The target is the enzyme 2-iminobutanoate/2-iminopropanoate deaminase. Its site for this binder is a largely helical surface, bordered by strands, loops and the C-terminal tail.

Target sequence: MTQRRVILSGSTFEEQIGYARAVVDGDRVYVSGTTGFDYTAMTISDDVVEQAEQCLRNIEAALAEAGCTFDDVVRVRYLLPDRADFEPCWPVLRRRFGTVRPAATMLECGLADPRMKIEIEVDARRTAG

Starting minibinder, 63 residues: QERRYDYRFLIELFRRALRENPNGDLEHMLAALERMERKAGDDPEARAAFRQLAAEVRERLRQ

Computed backbone of the complex, before any changes:
Amino acid sequence: MTQRRVILSGSTFEEQIGYARAVVDGDRVYVSGTTGFDYTAMTISDDVVEQAEQCLRNIEAALAEAGCTFDDVVRVRYLLPDRADFEPCWPVLRRRFGTVRPAATMLECGLADPRMKIEIEVDARRTAG
Amino acid sequence: QERRYDYRFLIELFRRALRENPNGDLEHMLAALERMERKAGDDPEARAAFRQLAAEVRERLRQ
């Protein structure tokens, strides 16, 4: 029987849609697509670079709850409604991913809330576990 | 200085995780904390904090 657990953020959407903030399955950690929304304060910056930074902070929190860090990330996907917004985020992304170098995809696509300019999804593999 | 990494945020994240997830992934968390202690480099406060958190996890594992 596969050991599997979920990490929840307390979002009402988790119950309404049936998704988790992250799923831990063996050594693998799957973090749901994450926006730059501060879920506790219910605020979001109108600047895509600030949204990217907040995405990474929100992801870091989920990874820490799973007992891992950005060093464990093996896959990242970037989802942006406007592809022109991607390059301005590169310095922020390089600070977090420049050493670990996960496999990456960028997609231009709509997001659930029109205020959201970037959403980031990561998969991680934990070590020594 | 441009190289100052905000380890305080990550340290608080691990503290909260230990408080709220008492027995879940202690071995994985220990490995992560030990890696972060090494990566903290020239930041002695961060190194000490990660070392202290790792020691706390080791104590829980000895349980």
């Amino acid at each position: 029987m596969t050991q599997r657990r979920v990490i929840l953020s307390g979002s009402t959407f988790e119950e309404q849609i049936g998704y988790a903030r992250a799923v831990v399955d063996g050594d693998r950690v799957y973090v749901s697509g994450t926006t730059g929304f501060d879920y506790t304060a219910m605020t979001i910056s109108d600047d895509v670079v600030e949204q990217a930074e907040q995405c990474l902070r929100n992801i870091e929190a989920a990874l820490a709850e799973a007992g891992c860090t950005f060093d464990d990330v093996v896959r990242v996907r970037y989802l942006l409604p406007d592809r022109a917004d991607f390059e301005p985020c590169w310095p922020v992304l390089r600070r977090r991913f420049g050493t670990v170098r996960p496999a990456a995809t960028m997609l231009e696509c709509g997001l659930a809330d029109p205020r959201m300019k970037i959403e980031i999804e990561v998969d991680a593999r934990r070590t020594a576990g | 200085q441009e190289r100052r990494y905000d380890y305080r945020f990550l340290i608080e994240l691990f503290r909260r995780a230990l408080r709220e997830n008492p027995n879940g992934d202690l071995e994985h968390m220990l490995a992560a904390l030990e890696r972060m202690e090494r990566k903290a480099g020239d930041d002695p406060e961060a190194r000490a904090a990660f070392r202290q958190l790792a020691a706390e996890v080791r104590e829980r594992l000895r349980q």

The binder meets the site with its first two helices and the loop between them. Each mutant is compared with the working design, meaning the best design so far. However plausible they look, all structures and binding effects here are computed, not measured.

## Positions 16 and 28

Which way does binding move with R16K and H28I? Downward, by prediction, so the starting binder remains the working design. In the binder, R16 of helix 1 has no lasting contact, while H28 of helix 2 rests on target R126. The mutant cannot be placed reliably, so losing the ring is only a possible cause.

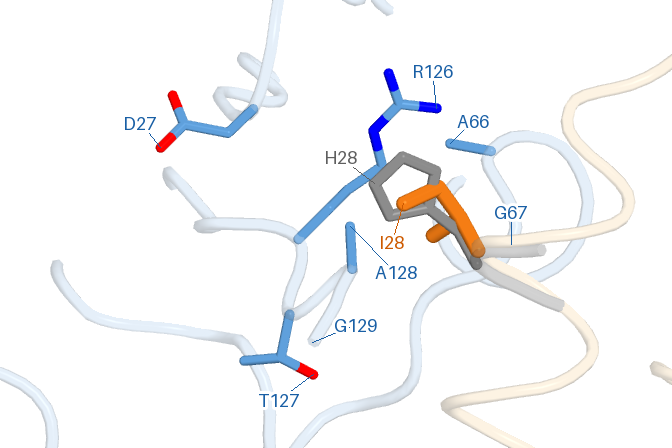
H28I near target D27, R126 and T127, with the old side chain gray, the new one orange and target residues blue. These views use one predicted model apiece and draw its polar contacts as dashes; the text goes by what most predictions agree on, which may be fewer bonds.

## Positions 28 and 31

What do H28Y and A31N do to complex formation? It is predicted to be strongly favoured, and this mutant becomes the working design. Where histidine lay against target R126 alone, tyrosine also reaches D27, T127 and A128 and hydrogen bonds to D27. One turn along helix 2, N31 settles against target T127 and A128, which alanine only grazed. Binder Y5 also gains hydrogen bonds to target D71. The larger polar side chains seem to fit the tail better, though neither edit can be credited alone.

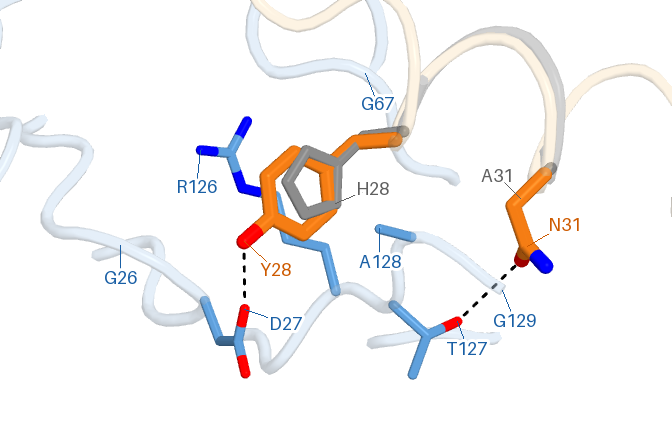
H28Y and A31N beside target D27, R126, T127 and A128.

## Positions 5 and 13

How would binding shift with Y5E and L13S? It is predicted to strengthen, and both helix 1 edits join the working design. E5 gives up tyrosine's hydrogen bonds to target T69 and D71, and S13 loses most of leucine's contact with target E60, A61 and A64. In exchange, binder E2 and D6 form salt bridges with target R95, and D6 leans on target R96. These new pairings may outweigh the losses.

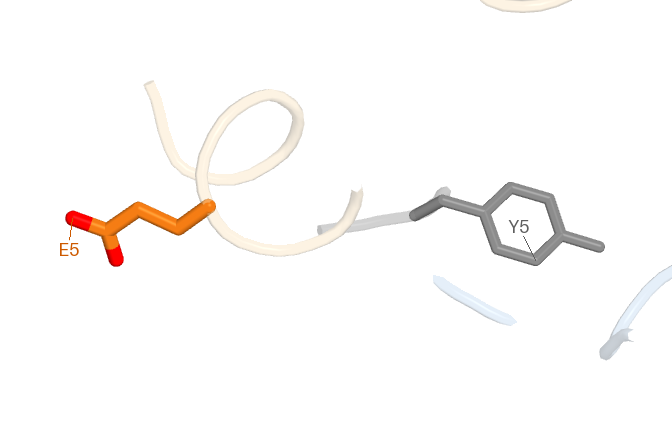
Y5E, with the old binder laid onto the new pose and no target residue near enough to draw.

## Positions 2 and 28

With E2F and Y28D, does the binder become more or less sticky? Far less sticky, in the prediction, so neither edit stays. F2 loses the salt bridge to target R95 and only brushes E60. D28 pairs with target R126 but lets go of D27, T127 and A128. The new charge pair apparently cannot repay the combined losses.

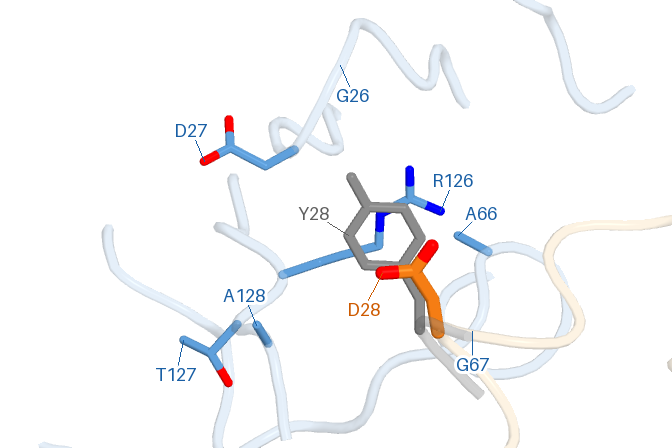
Y28D among target D27, G67, R126 and A128.

## Positions 29 and 31

M29R and N31L: keep or toss? Toss, since predicted binding worsens greatly. On helix 2, arginine lies against target G67 as methionine did, while leucine keeps asparagine's contact with target A128 and G129 but loses T127. The tail may prefer a polar neighbour, but these modest changes do not explain so large a drop.

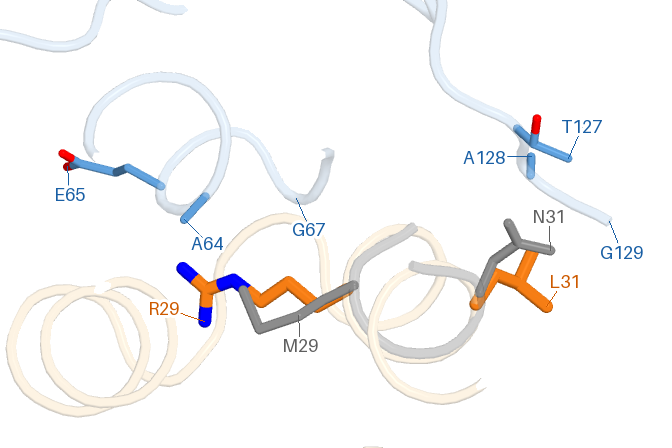
M29R and N31L with target E65, G67 and T127 to G129.

## Positions 28 and 32

Are Y28F and A32L harmful or helpful to the complex? Very harmful, as modelled, and both are dropped. No dependable bound structure emerges. Phenylalanine lacks the hydroxyl that can hydrogen bond to target D27, and leucine may crowd target G67, C68 and T69, which binder A32 just skims. Either edit could be responsible.

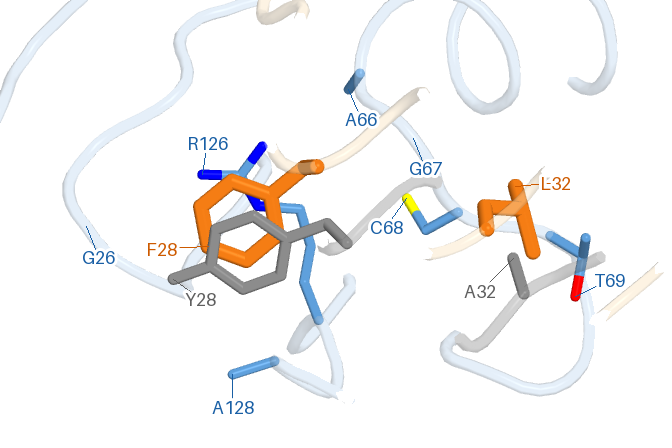
Y28F and A32L near target G67, C68, T69 and R126.

## Positions 14 and 25

In which direction do F14L and D25I take binding? Steeply downward, by prediction, leaving the working design unchanged. On helix 1, leucine still meets target A64 but misses T69, which phenylalanine reached. In the binder's loop, isoleucine trades salt bridges with target R5 and R126 for packing against R5 and I7. The binder shifts and loses its salt bridges to target R95, suggesting that the replaced residues help position it.

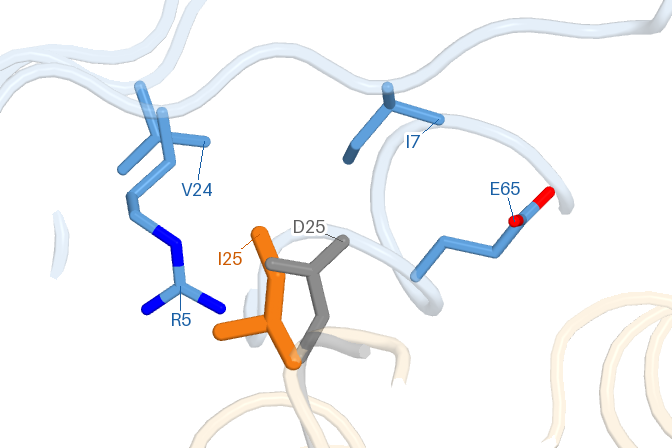
D25I near target R5, I7 and V24, with the old binder laid onto the new pose.

## Positions 14 and 39

How does complex formation fare with F14Y and K39H? It is predicted to be strongly disfavoured, so the mutant is set aside. Its placement is uncertain. The added hydroxyl may fit poorly where binder F14 meets target A64 and T69. On helix 2, histidine is shorter than lysine and mostly neutral, so it probably cannot preserve the salt bridge to target D71.

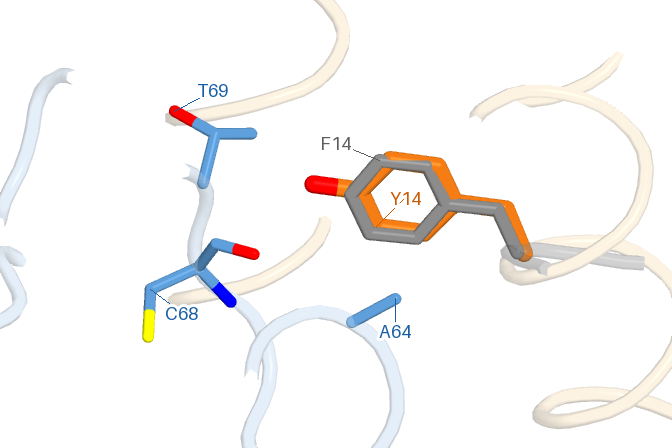
F14Y near target A64, C68 and T69, with the mutant laid onto the earlier pose.

## Positions 6 and 39

What would happen to binding if the binder took on D6L and K39E? It is expected to weaken sharply, and neither edit is kept. Binder D6 pairs with target R95 and R96, and binder K39 with target D71. The mutant yields no trustworthy structure, but removing one charge and reversing the other plausibly undoes attraction on both helices.

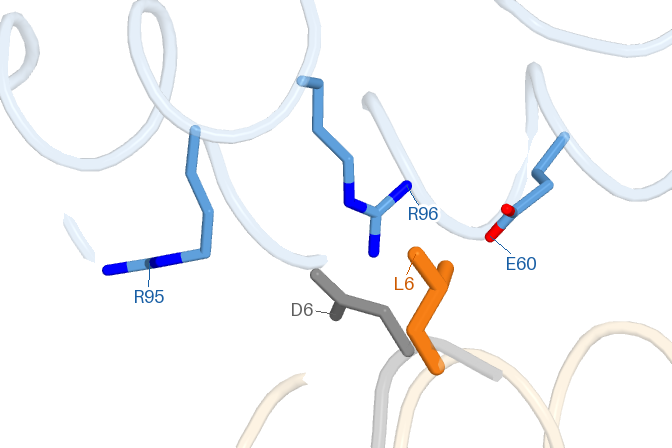
D6L beside target E60, R95 and R96.

## Positions 25 and 28

Do D25Y and Y28N leave the binder stickier or less sticky? Much less sticky, as computed, so the working design stands. Y25 lies against target V24, A66 and R126 but cannot make aspartate's salt bridges. N28 retains target G67 and R126 while losing D27, T127 and A128. A tyrosine in the loop seems no substitute for the lost charge and reach.

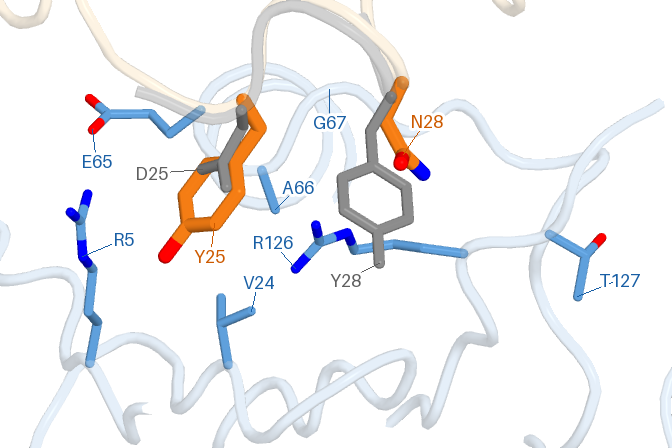
D25Y and Y28N with target R5, V24, G67 and R126.

## Positions 9 and 29

Keep or toss F9Q and M29A? Toss, because modelled binding worsens. On helix 1, F9 spreads across target R57, E60 and A61, whereas glutamine keeps only R57 of these and adds a hydrogen bond to target R96. A29 hardly reaches target G67, where methionine rested. Lost packing probably outweighs the new bond and the contacts gained elsewhere.

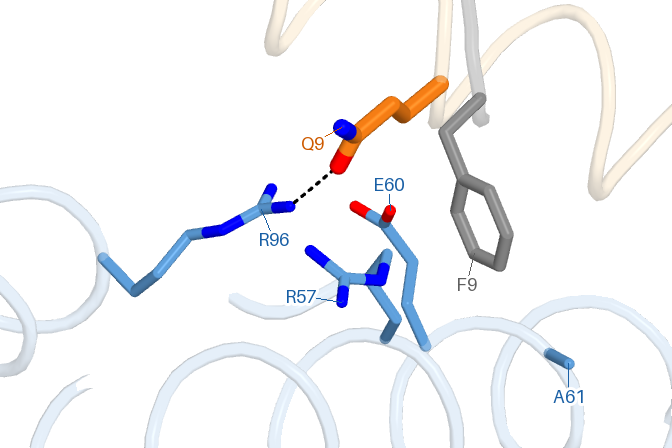
F9Q among target R57, E60, A61 and R96.

## Positions 32 and 35

Do A32L and R35M help or harm the complex? They are predicted to harm it greatly and are discarded. The bound arrangement is unresolved, but neutral methionine cannot keep arginine's salt bridge from helix 2 to target D72. Leucine may again be too bulky beside target G67 to T69, although it is not tested alone.

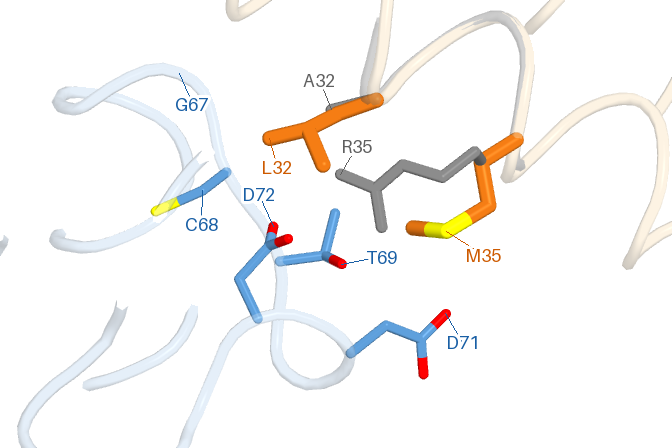
A32L and R35M near target G67, T69 and D72, with the mutant laid onto the earlier pose.

## Positions 3 and 28

Does binding go up or down with R3W and Y28M? Far down, by prediction, so both are left behind. Neither arginine nor tryptophan at binder position 3 holds a steady contact. M28 touches target G67 and R126 but loses D27, T127 and A128, which suggests that a flexible nonpolar chain cannot replace tyrosine's ring and hydroxyl.

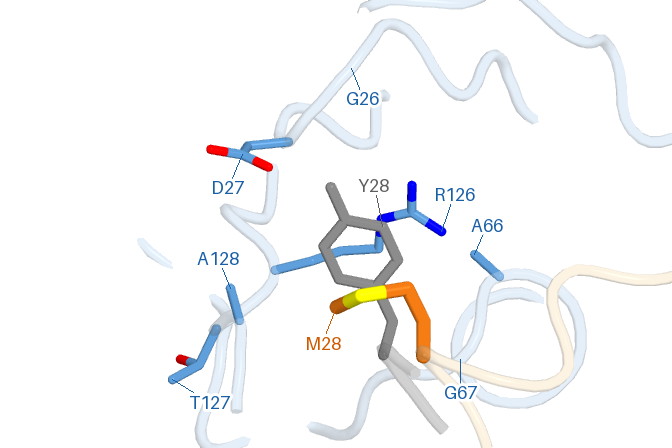
Y28M beside target D27, G67, R126 and T127.

## Positions 9 and 39

What is the effect of F9I and K39Y on complex formation? It is predicted to be heavily disfavoured, and the working design is unchanged. Without a reliable placement, the reasons are tentative. Branched isoleucine may cover target R57, E60 and A61 less well than a flat ring, and tyrosine offers target D71 no positive charge.

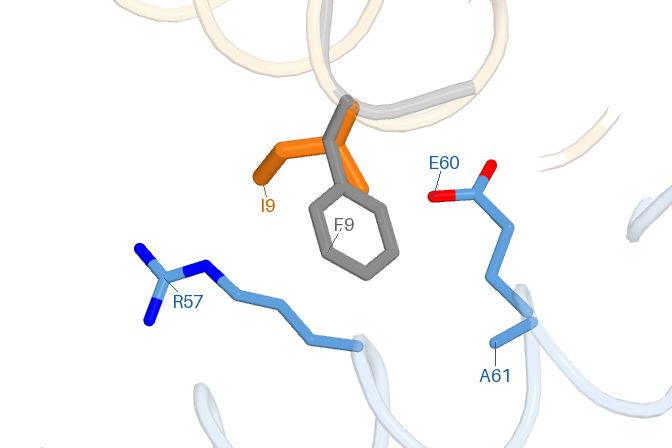
F9I near target R57, E60 and A61, with the mutant laid onto the earlier pose.

## Positions 27 and 35

How would binding respond to E27V and R35Q? It is expected to weaken, so these helix 2 edits are not adopted. Valine rests on target A128, which glutamate only skimmed, but glutamine loses arginine's salt bridge to target D72 and finds no steady partner. The charge pair appears to be worth more than the added packing.

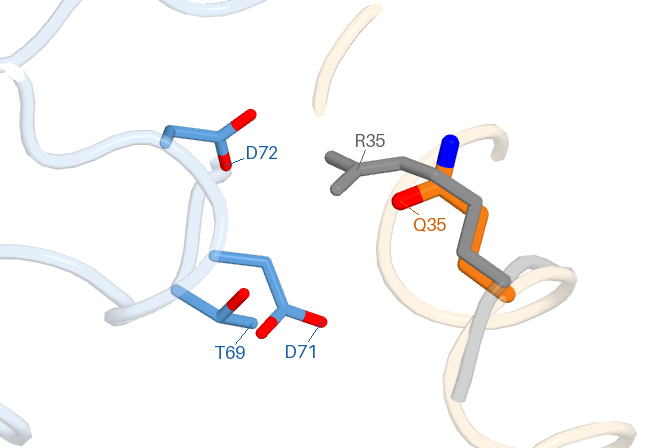
R35Q with target T69, D71 and D72.

## Positions 31 and 39

Is the binder more or less sticky with N31H and K39E? Far less, as modelled, and the mutant is dropped. H31 keeps target T127 and A128 but loses G129. E39 puts a negative charge beside target D71, where lysine made a salt bridge, and that repulsion is the likelier cause.

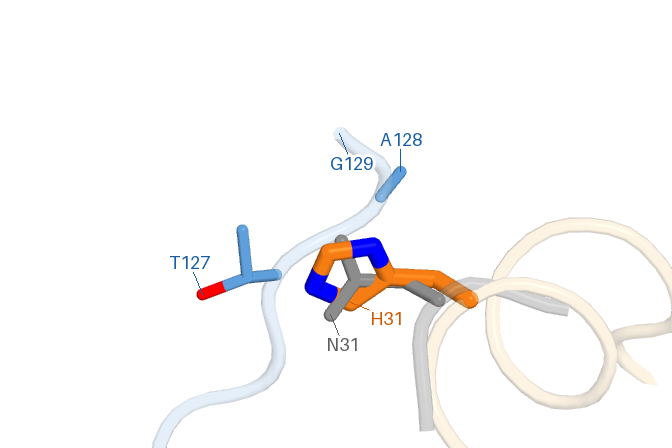
N31H beside target T127, A128 and G129.

## Positions 3 and 17

R3S and A17G: keep or toss? Toss, as predicted binding worsens. Binder position 3 still has no lasting partner, while glycine gives up most of alanine's contact with target E65. Binder E2 also loses its salt bridge to target R95. Serine and glycine both favour helices less than the residues they replace, so helix 1 may loosen.

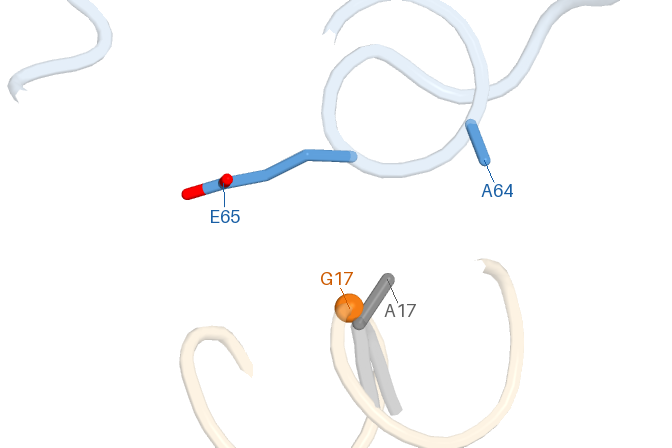
A17G near target A64 and E65.

## What the target wants

The best design overall carries Y5E, L13S, H28Y and A31N. It is predicted to bind far better than the starting binder, and its interface is modelled with confidence.

Final sequence: QERREDYRFLIESFRRALRENPNGDLEYMLNALERMERKAGDDPEARAAFRQLAAEVRERLRQ

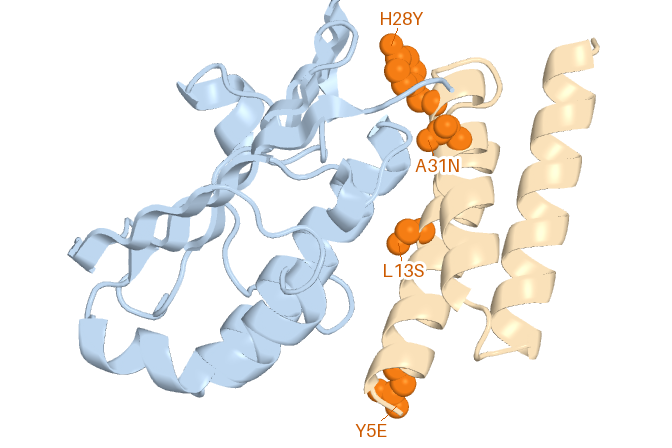
The final complex, with the target pale blue, the binder pale orange and side chains that differ from the start as orange spheres.

Because edits come in pairs, preferences at single positions are inferences. The predictions favour matched charges across the site: acidic binder residues at 2 and 6 facing the target's R95 and R96 patch, aspartate at 25 for target R5 and R126, and basic residues at 35 and 39 for target D72 and D71.

They also favour tyrosine at binder position 28, bonding to target D27 and lying along R126 to A128, with asparagine at 31 against the tail. On helix 1, phenylalanine suits position 9, over target R57, E60 and A61, and position 14, against target A64 and T69. Binder L10, A17, M29 and M36 supply further packing.

The predictions argue against neutralising or reversing the paired charges, replacing Y28 or either of those phenylalanines, adding bulk at 32, or putting glycine at 17. Even a close chemical relative can be a poor substitute, and a new contact is best weighed against everything the mutant gives up.